Reshaping a minibinder against a DUF2141 protein

The starting design is a 93-residue minibinder that rests one helix and part of a sheet against the loops of its target, a DUF2141 domain-containing protein from Pseudomonadota. Every structure and binding verdict here comes from prediction rather than measurement.

Target sequence: MSPCFSWKFSLAAGVLALLTPWVAAQPGGALDIMVAPVHSAQGAVRLSLYRDAATFRKEAQAVRVIELPAQQGALQFHVEGLEPGRYAVMVYHDENANQKLDLRFGMFPTEGYGLSQNPKVIGPPKFEDSAFEVKREGTQPLRIEMRY

Starting binder: GSEVKRSITRYFKDEDEGEVIIDLNREANLLIVEYFDEQDVDIVEVHVELYELDEDGNVENAELVYSKTFRLNREEAEEFKRLYREMMEAYYQ

A model of the two together, with the target as the first chain:
């Protein structure tokens, strides 16, 4: 009967515990986004978040899409779990609930819309004009002006 | 700021029937062409073209990235003009 075998393998268990992978820090960047003015409670307000110019305004490639019921006045969005880096936000008031920004003649928004950094825009909006930095942690406040 | 938003405006002389307005910034160009069809006074053709400049900003190498022609009745043509005017007024405010 060889009773002493268990001690020698306790170090292996301890080494495995020390070799556990680092728990990757969850991305901790967050946004508190106030959208105003929302002109009516009809439909929804749809917000989309983008990481670069190549995906900007292509909602199927957004990092996040958040839809809240519309309310007149102001509407608050909260986004968490963001990696640090540059982002841009587009928001629109989807009054007819078709889940897209309606464009008259292919270029004029027919519903309220807004862009982070509130740029003045002629033609297609550009990511760089709406871009802002998200830090590794903490909550960044944004105010987006809805334009009708 | 000191953002490098440059509007490069290039105007084509219109035919006797319309006006071409081009608003350019460094990364995109918007061309709006308005024509009146003399054979059918109830129809206006509007051409919308958007261009992107190359990475050096050369207008000569602008790439067309959107083009559509709309055939509008007079009521729709007035709506187009109003929306365009409102966009330009908001931009230059």

The binder's second helix does most of the touching. Its Phe80, Leu83, Tyr84 and Met87 gather around target Phe108, its Glu79 forms a salt bridge with target Arg104, and its far end reaches target Lys120 and Ile122. The binder's strands add contacts with target Phe105, Met107 and Pro124.

Each step edits the parent sequence, meaning the best binder so far, and is compared with it. Edits are carried forward only when they improve the prediction.

1. Binder Ile22 and Tyr35, in the first helix, have no lasting contact with the target. Is p.Ile22Trp/p.Tyr35Val predicted to be good or bad for binding? Neither: it comes out about level, so the parent stays. The new residues make no steady contact either, which probably explains the tie.

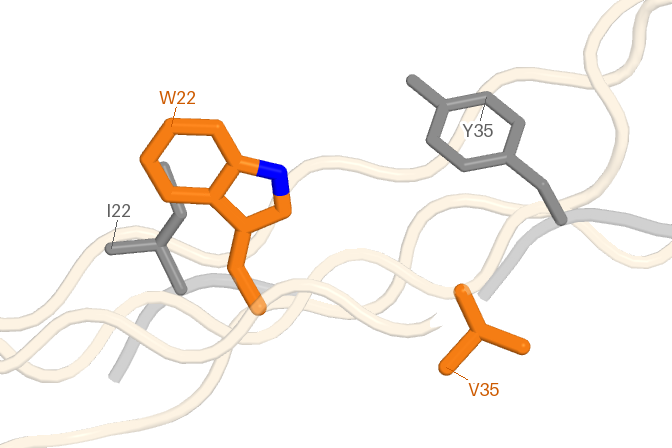
The p.Ile22Trp/p.Tyr35Val edits, with old side chains gray and new ones orange; target residues, blue in these close-ups, are too distant to appear. These views use one predicted model apiece and draw its polar contacts as dashes; some don't hold up in repeat predictions, and the text doesn't count them.

2. Binder Met87 lies against target Phe108 and Ile122, while Asn25 has no steady partner. Is the interaction likely to be reinforced by p.Asn25Glu/p.Met87Val? No, it is likely to be badly undermined, and no reliable pose emerges. Short, branched valine may be unable to span the two hydrophobic partners as methionine does.

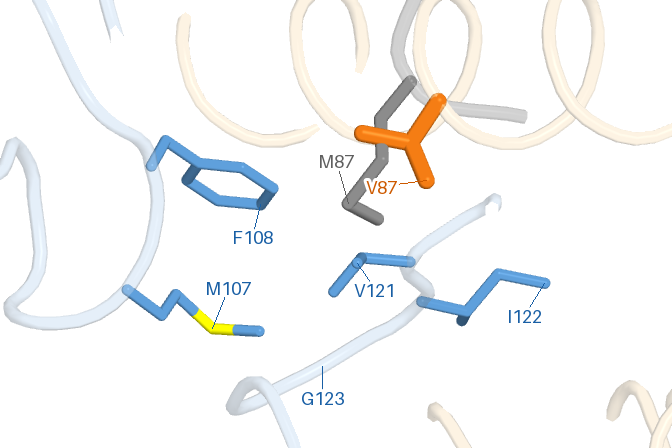
The p.Met87Val edit beside target Phe108 and Ile122.

3. Binder Leu72, on the third strand, touches target Phe105, and Leu83 touches target Arg104, Phe105 and Phe108. Claim: p.Leu72Ile/p.Leu83Phe is a better predicted binder than the parent. Agree or disagree? Disagree; it fares far worse, and its placement is uncertain. Both edits stay hydrophobic, so shape may be the trouble.

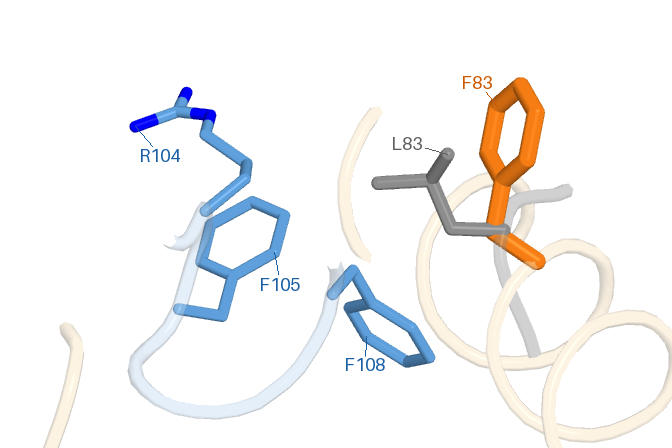
The p.Leu83Phe edit among target Arg104, Phe105 and Phe108.

4. Binder Glu27 and Leu30 sit in the first helix without steady target contacts, whereas Leu72 meets target Phe105. Does p.Glu27Met/p.Leu30Ser/p.Leu72Val show enhanced predicted affinity? No, it is diminished, with no dependable pose. Valine may fall short of the ring, or serine may destabilize the helix.

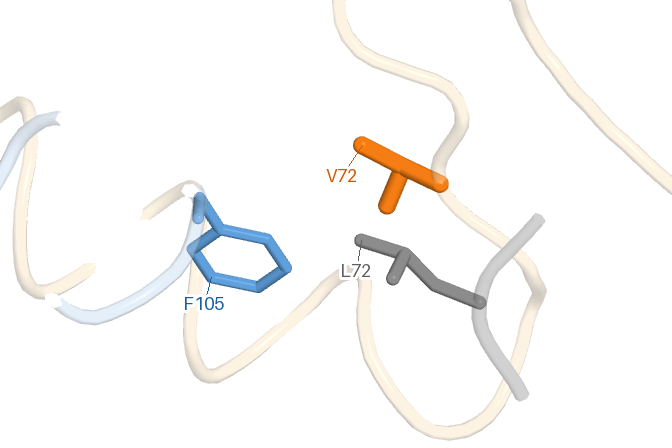
The p.Leu72Val edit next to target Phe105.

5. Binder Ala28 grazes target Lys126, Leu50 rests on target Pro124, and Glu79 pairs with target Arg104 while touching Phe105. Does p.Ala28Leu/p.Leu50Lys/p.Glu79Ser strengthen the modelled hold? No, it gets much weaker, and the pose is unresolved. Serine cannot keep the salt bridge and lysine brings charge to a nonpolar contact, so either could contribute.

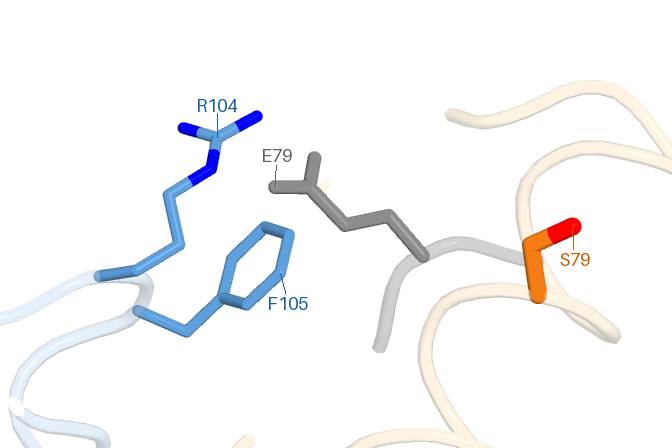
The p.Glu79Ser edit with target Arg104 and Phe105.

6. Binder Tyr84 contacts target Phe108, Tyr91 contacts target Lys120 and Ile122, and Lys5 has no regular partner. Can p.Lys5Tyr/p.Tyr84Gln/p.Tyr91Phe be regarded as beneficial for predicted engagement? No, it is detrimental, leaving no trustworthy pose. Losing the ring at 84 is a plausible cause, though the edits cannot be separated.

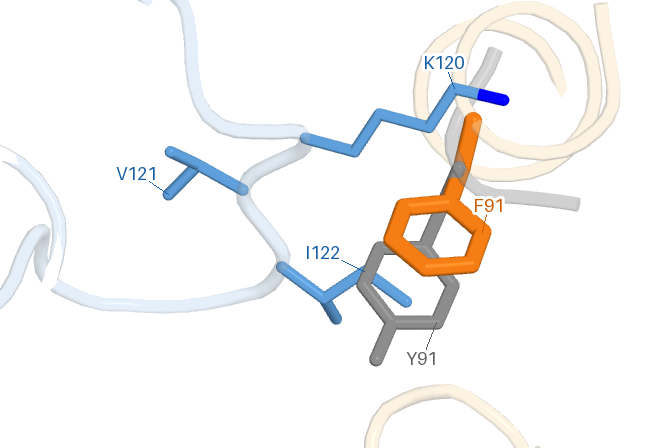
The p.Tyr91Phe edit near target Lys120, Val121 and Ile122.

7. Binder Glu76 touches target Phe105, Tyr84 touches target Phe108, and Glu27 makes no steady contact. Good or bad for predicted binding: p.Glu27Leu/p.Glu76Pro/p.Tyr84Phe? Bad, and the binder finds no convincing position. Proline lacks a backbone hydrogen-bond donor and might disturb the second helix.

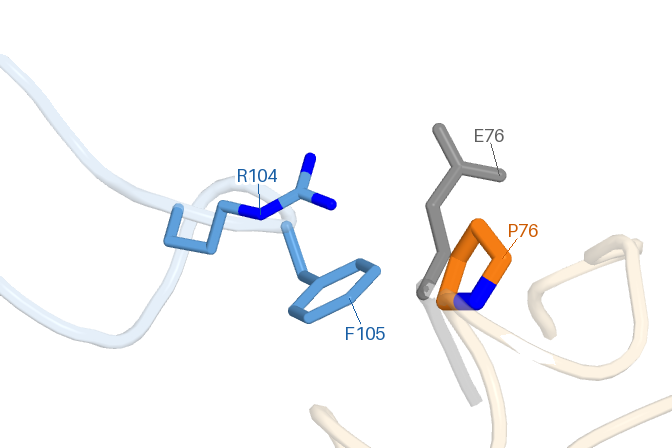
The p.Glu76Pro edit beside target Arg104 and Phe105.

8. Binder Phe70, Leu72 and Phe80 all meet target Phe105, and Phe80 also reaches target Met107 and Phe108. Is p.Phe70Leu/p.Leu72Asn/p.Phe80Gln likely to reinforce the interaction? No, it is likely to undermine it severely. No clear pose remains, presumably because a smaller side chain and two polar amides make a poor pocket for a phenyl ring.

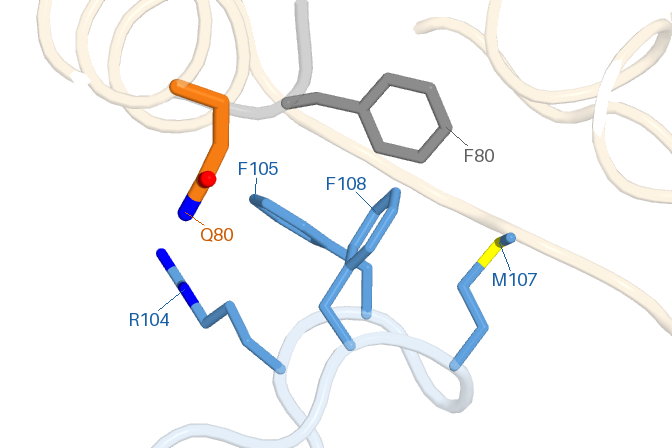
The p.Phe80Gln edit facing target Phe105, Met107 and Phe108.

9. Binder Val48 touches target Met107, Phe70 touches target Phe105, and Leu83 meets target Arg104, Phe105 and Phe108. Claim: p.Val48Trp/p.Phe70Asn/p.Leu83Gly should bind better than the parent. Agree or disagree? Disagree; the prediction is far worse and yields no secure pose. Asparagine and glycine strip away nonpolar surface, while tryptophan may crowd the sheet.

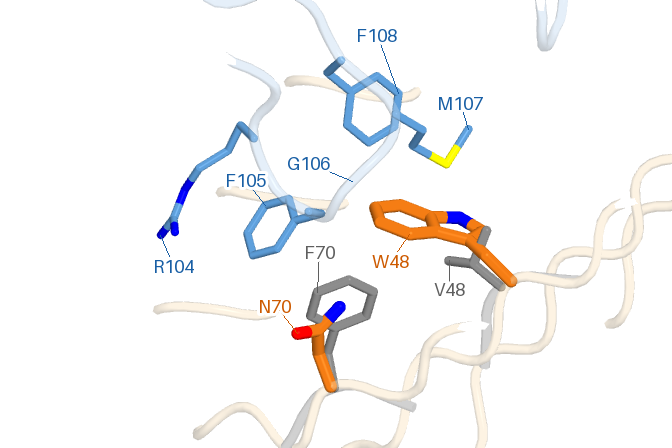
The p.Val48Trp/p.Phe70Asn edits alongside the target loop from Arg104 to Phe108.

10. Binder Leu83 nestles against target Arg104, Phe105 and Phe108, while Lys5 on the first strand has no lasting contact. Does p.Lys5Phe/p.Leu83Trp show enhanced computed affinity? No, it is sharply diminished, and the pose is uncertain. Together with step 3, this suggests that position 83 has little room for a ring.

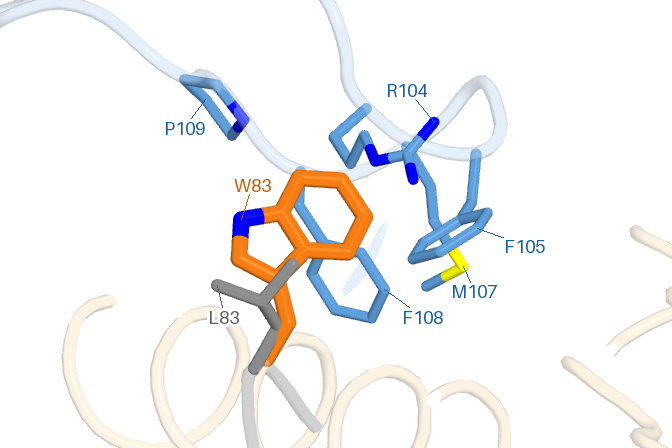
The p.Leu83Trp edit with target Arg104, Phe105 and Phe108.

11. Binder Met87 spans target Phe108 and Ile122, and Asp23 has no steady partner. Is p.Asp23Glu/p.Met87Gln expected to strengthen the binder's hold? No, predicted binding gets weaker, without a reliable pose. Glutamine is about as long as methionine but polar, so this site seems to need greasiness as well as reach.

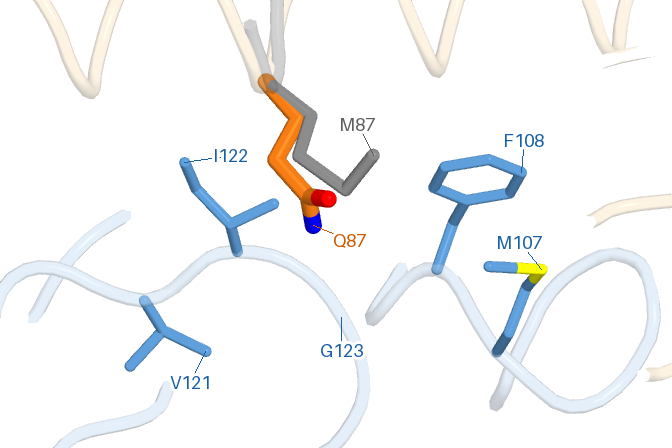
The p.Met87Gln edit near target Phe108 and Ile122.

12. Binder Phe80 touches target Phe105, Met107 and Phe108, Leu83 touches target Arg104, Phe105 and Phe108, and Ile22 has no steady contact. Can p.Ile22Trp/p.Phe80Tyr/p.Leu83Lys be regarded as beneficial in the model? Yes, greatly, and it becomes the parent sequence. The pose shifts, and Trp22 now lies on target Met107, Ile122, Gly123 and Pro124. Tyr80 retains all three partners, Lys83 keeps only Phe108, and binder Glu79 stops packing against target Arg104. Binder Asp16 gains a salt bridge with target Arg57, Glu19 meets target Pro124, and Asn25 hydrogen-bonds to the backbone of target Gly106. Recruiting the first helix likely drives the gain, with tryptophan's broad ring suiting the nonpolar patch. Yet Trp22 found no partner in step 1, so the credit belongs to the combination.

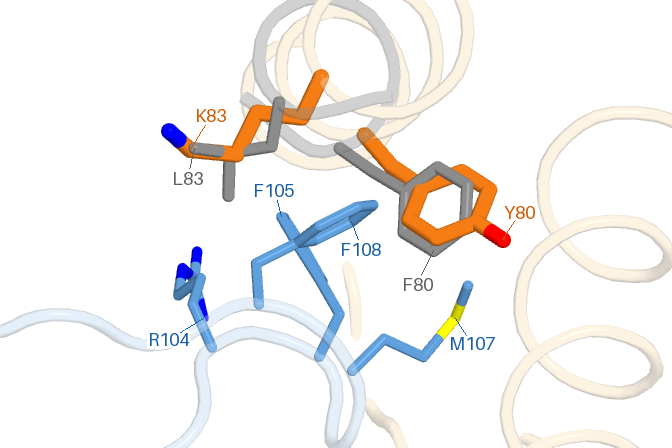
The p.Phe80Tyr/p.Leu83Lys edits beside target Phe105, Met107 and Phe108.

13. Binder Ala90 just brushes target Lys120, and Tyr91 now covers target Lys120, Val121 and Ile122. Is p.Ala90Leu/p.Tyr91Ala good or bad for modelled binding? Very bad, with no dependable pose. Alanine probably leaves that loop uncovered, and a leucine next door apparently cannot compensate.

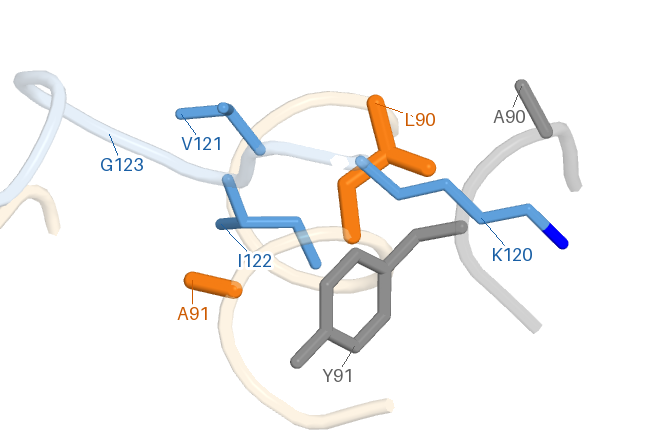
The p.Ala90Leu/p.Tyr91Ala edits by target Lys120, Val121 and Ile122.

14. Binder Tyr80 meets target Phe105, Met107 and Phe108, Tyr84 now touches target Met107, and Leu31 has no steady contact. Is the interaction likely to be reinforced by p.Leu31Glu/p.Tyr80Phe/p.Tyr84Glu? No, it is likely to be heavily undermined. The pose moves: Phe80 touches target Arg104 and Phe105, Glu84 lies against target Phe108, and Glu31 stays unpaired. Binder Asp16, Trp22 and Asn25 lose contacts with target Arg57, Ile122 and Gly106, respectively. A charge on the hydrophobic patch, or the missing hydroxyl at 80, may loosen the first helix's grip.

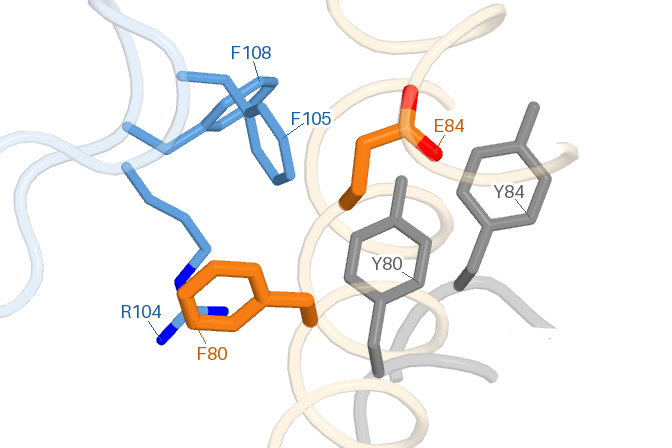
The p.Tyr80Phe/p.Tyr84Glu edits with target Arg104, Phe105 and Phe108.

15. Binder Glu76 now forms a salt bridge with target Arg104, Ala90 skims target Lys120, and Glu17 has no regular partner. Claim: p.Glu17Ala/p.Glu76Asp/p.Ala90Leu improves predicted binding. Agree or disagree? Disagree; it does far worse and has no clear pose. Aspartate may be too short for the bridge, though Leu90, shared with step 13, is also a suspect.

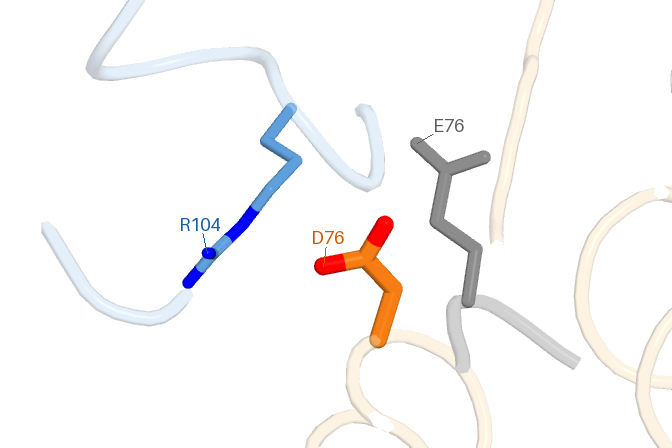
The p.Glu76Asp edit opposite target Arg104.

16. Binder Gly18, in the first helix, only grazes target Arg57 and Pro124, and Lys81 makes no steady contact. Does p.Gly18Glu/p.Lys81Glu show enhanced predicted affinity? Yes, it is enhanced, and this becomes the parent sequence. Glu18 takes over the Arg57 salt bridge from binder Asp16 and leans on Pro124, while Glu81 stays unpaired. Binder Asn25 adds contact with target Met107, and Tyr84 with target Phe108. Glu18 is the likelier contributor, offering charge, reach and better helix propensity than glycine, but it is not tested alone.

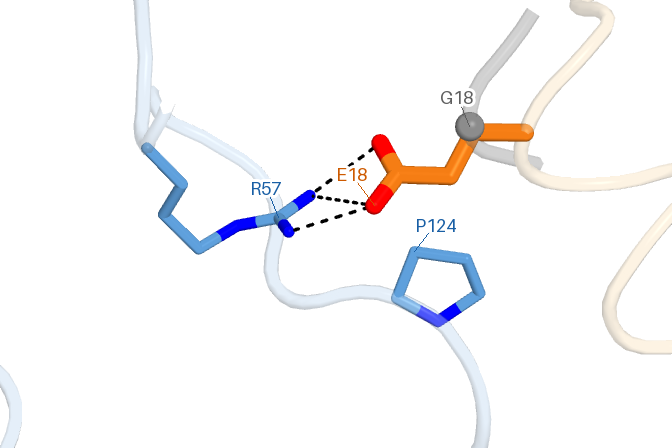
The p.Gly18Glu edit with target Arg57 and Pro124.

17. Binder Lys68 brushes target Gly106, Glu79 pairs with target Arg104 and touches Phe105, and Gln93 makes a backbone hydrogen bond with target Lys120. Does p.Lys68Ser/p.Glu79Tyr/p.Gln93Trp strengthen the computed hold? No, it gets weaker. Tyr79 touches both Arg104 and Phe105 but cannot form a salt bridge. Ser68 and Trp93 have no steady contacts, and binder Asn25 loses target Met107. The added aromatic surface apparently does not repay the lost interactions.

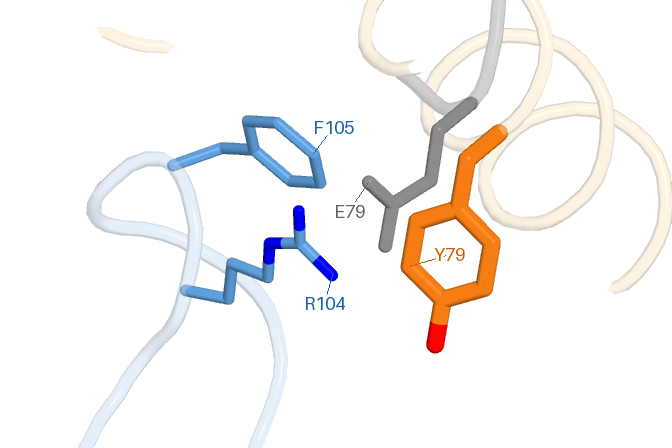
The p.Glu79Tyr edit beside target Arg104 and Phe105.

The best design comes from step 16 and carries p.Gly18Glu/p.Ile22Trp/p.Phe80Tyr/p.Lys81Glu/p.Leu83Lys. It is predicted to bind far better than the starting design, with a confidently modelled interface.

Final binder: GSEVKRSITRYFKDEDEEEVIWDLNREANLLIVEYFDEQDVDIVEVHVELYELDEDGNVENAELVYSKTFRLNREEAEEYERKYREMMEAYYQ

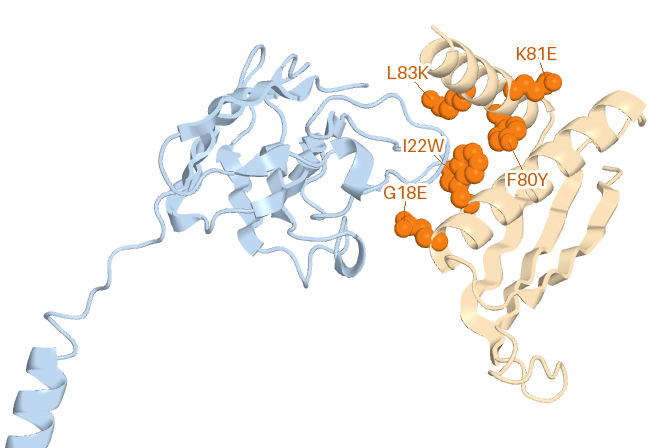
The whole final complex, with the target pale blue, the binder pale orange and the side chains that differ from the start as orange spheres.

For this target, the predictions favor a binder that grips the hydrophobic loops with both helices. Binder Phe70, Leu72 and Tyr80 surround target Phe105, while Tyr80, Tyr84 and the long, flexible Lys83 and Met87 cover target Phe108. Aromatic Trp22 and Tyr91, helped by Met87 and Met88, cover the target stretch from Lys120 to Pro124. Binder Asn25 and Asn29 supply amides that hydrogen-bond to the backbone of target Gly106 and Phe105.

Around the rim, the models favor glutamates: binder Glu18 for target Arg57, Glu19 for target Lys126, and Glu76 and Glu79 for target Arg104. They disfavor variants with a ring or glycine at binder position 83, short or polar replacements at 87, altered leucine at 72, no ring at 84 or 91, or no glutamate at 76 or 79. Because every edit arrives with others, these preferences are inferences from combinations.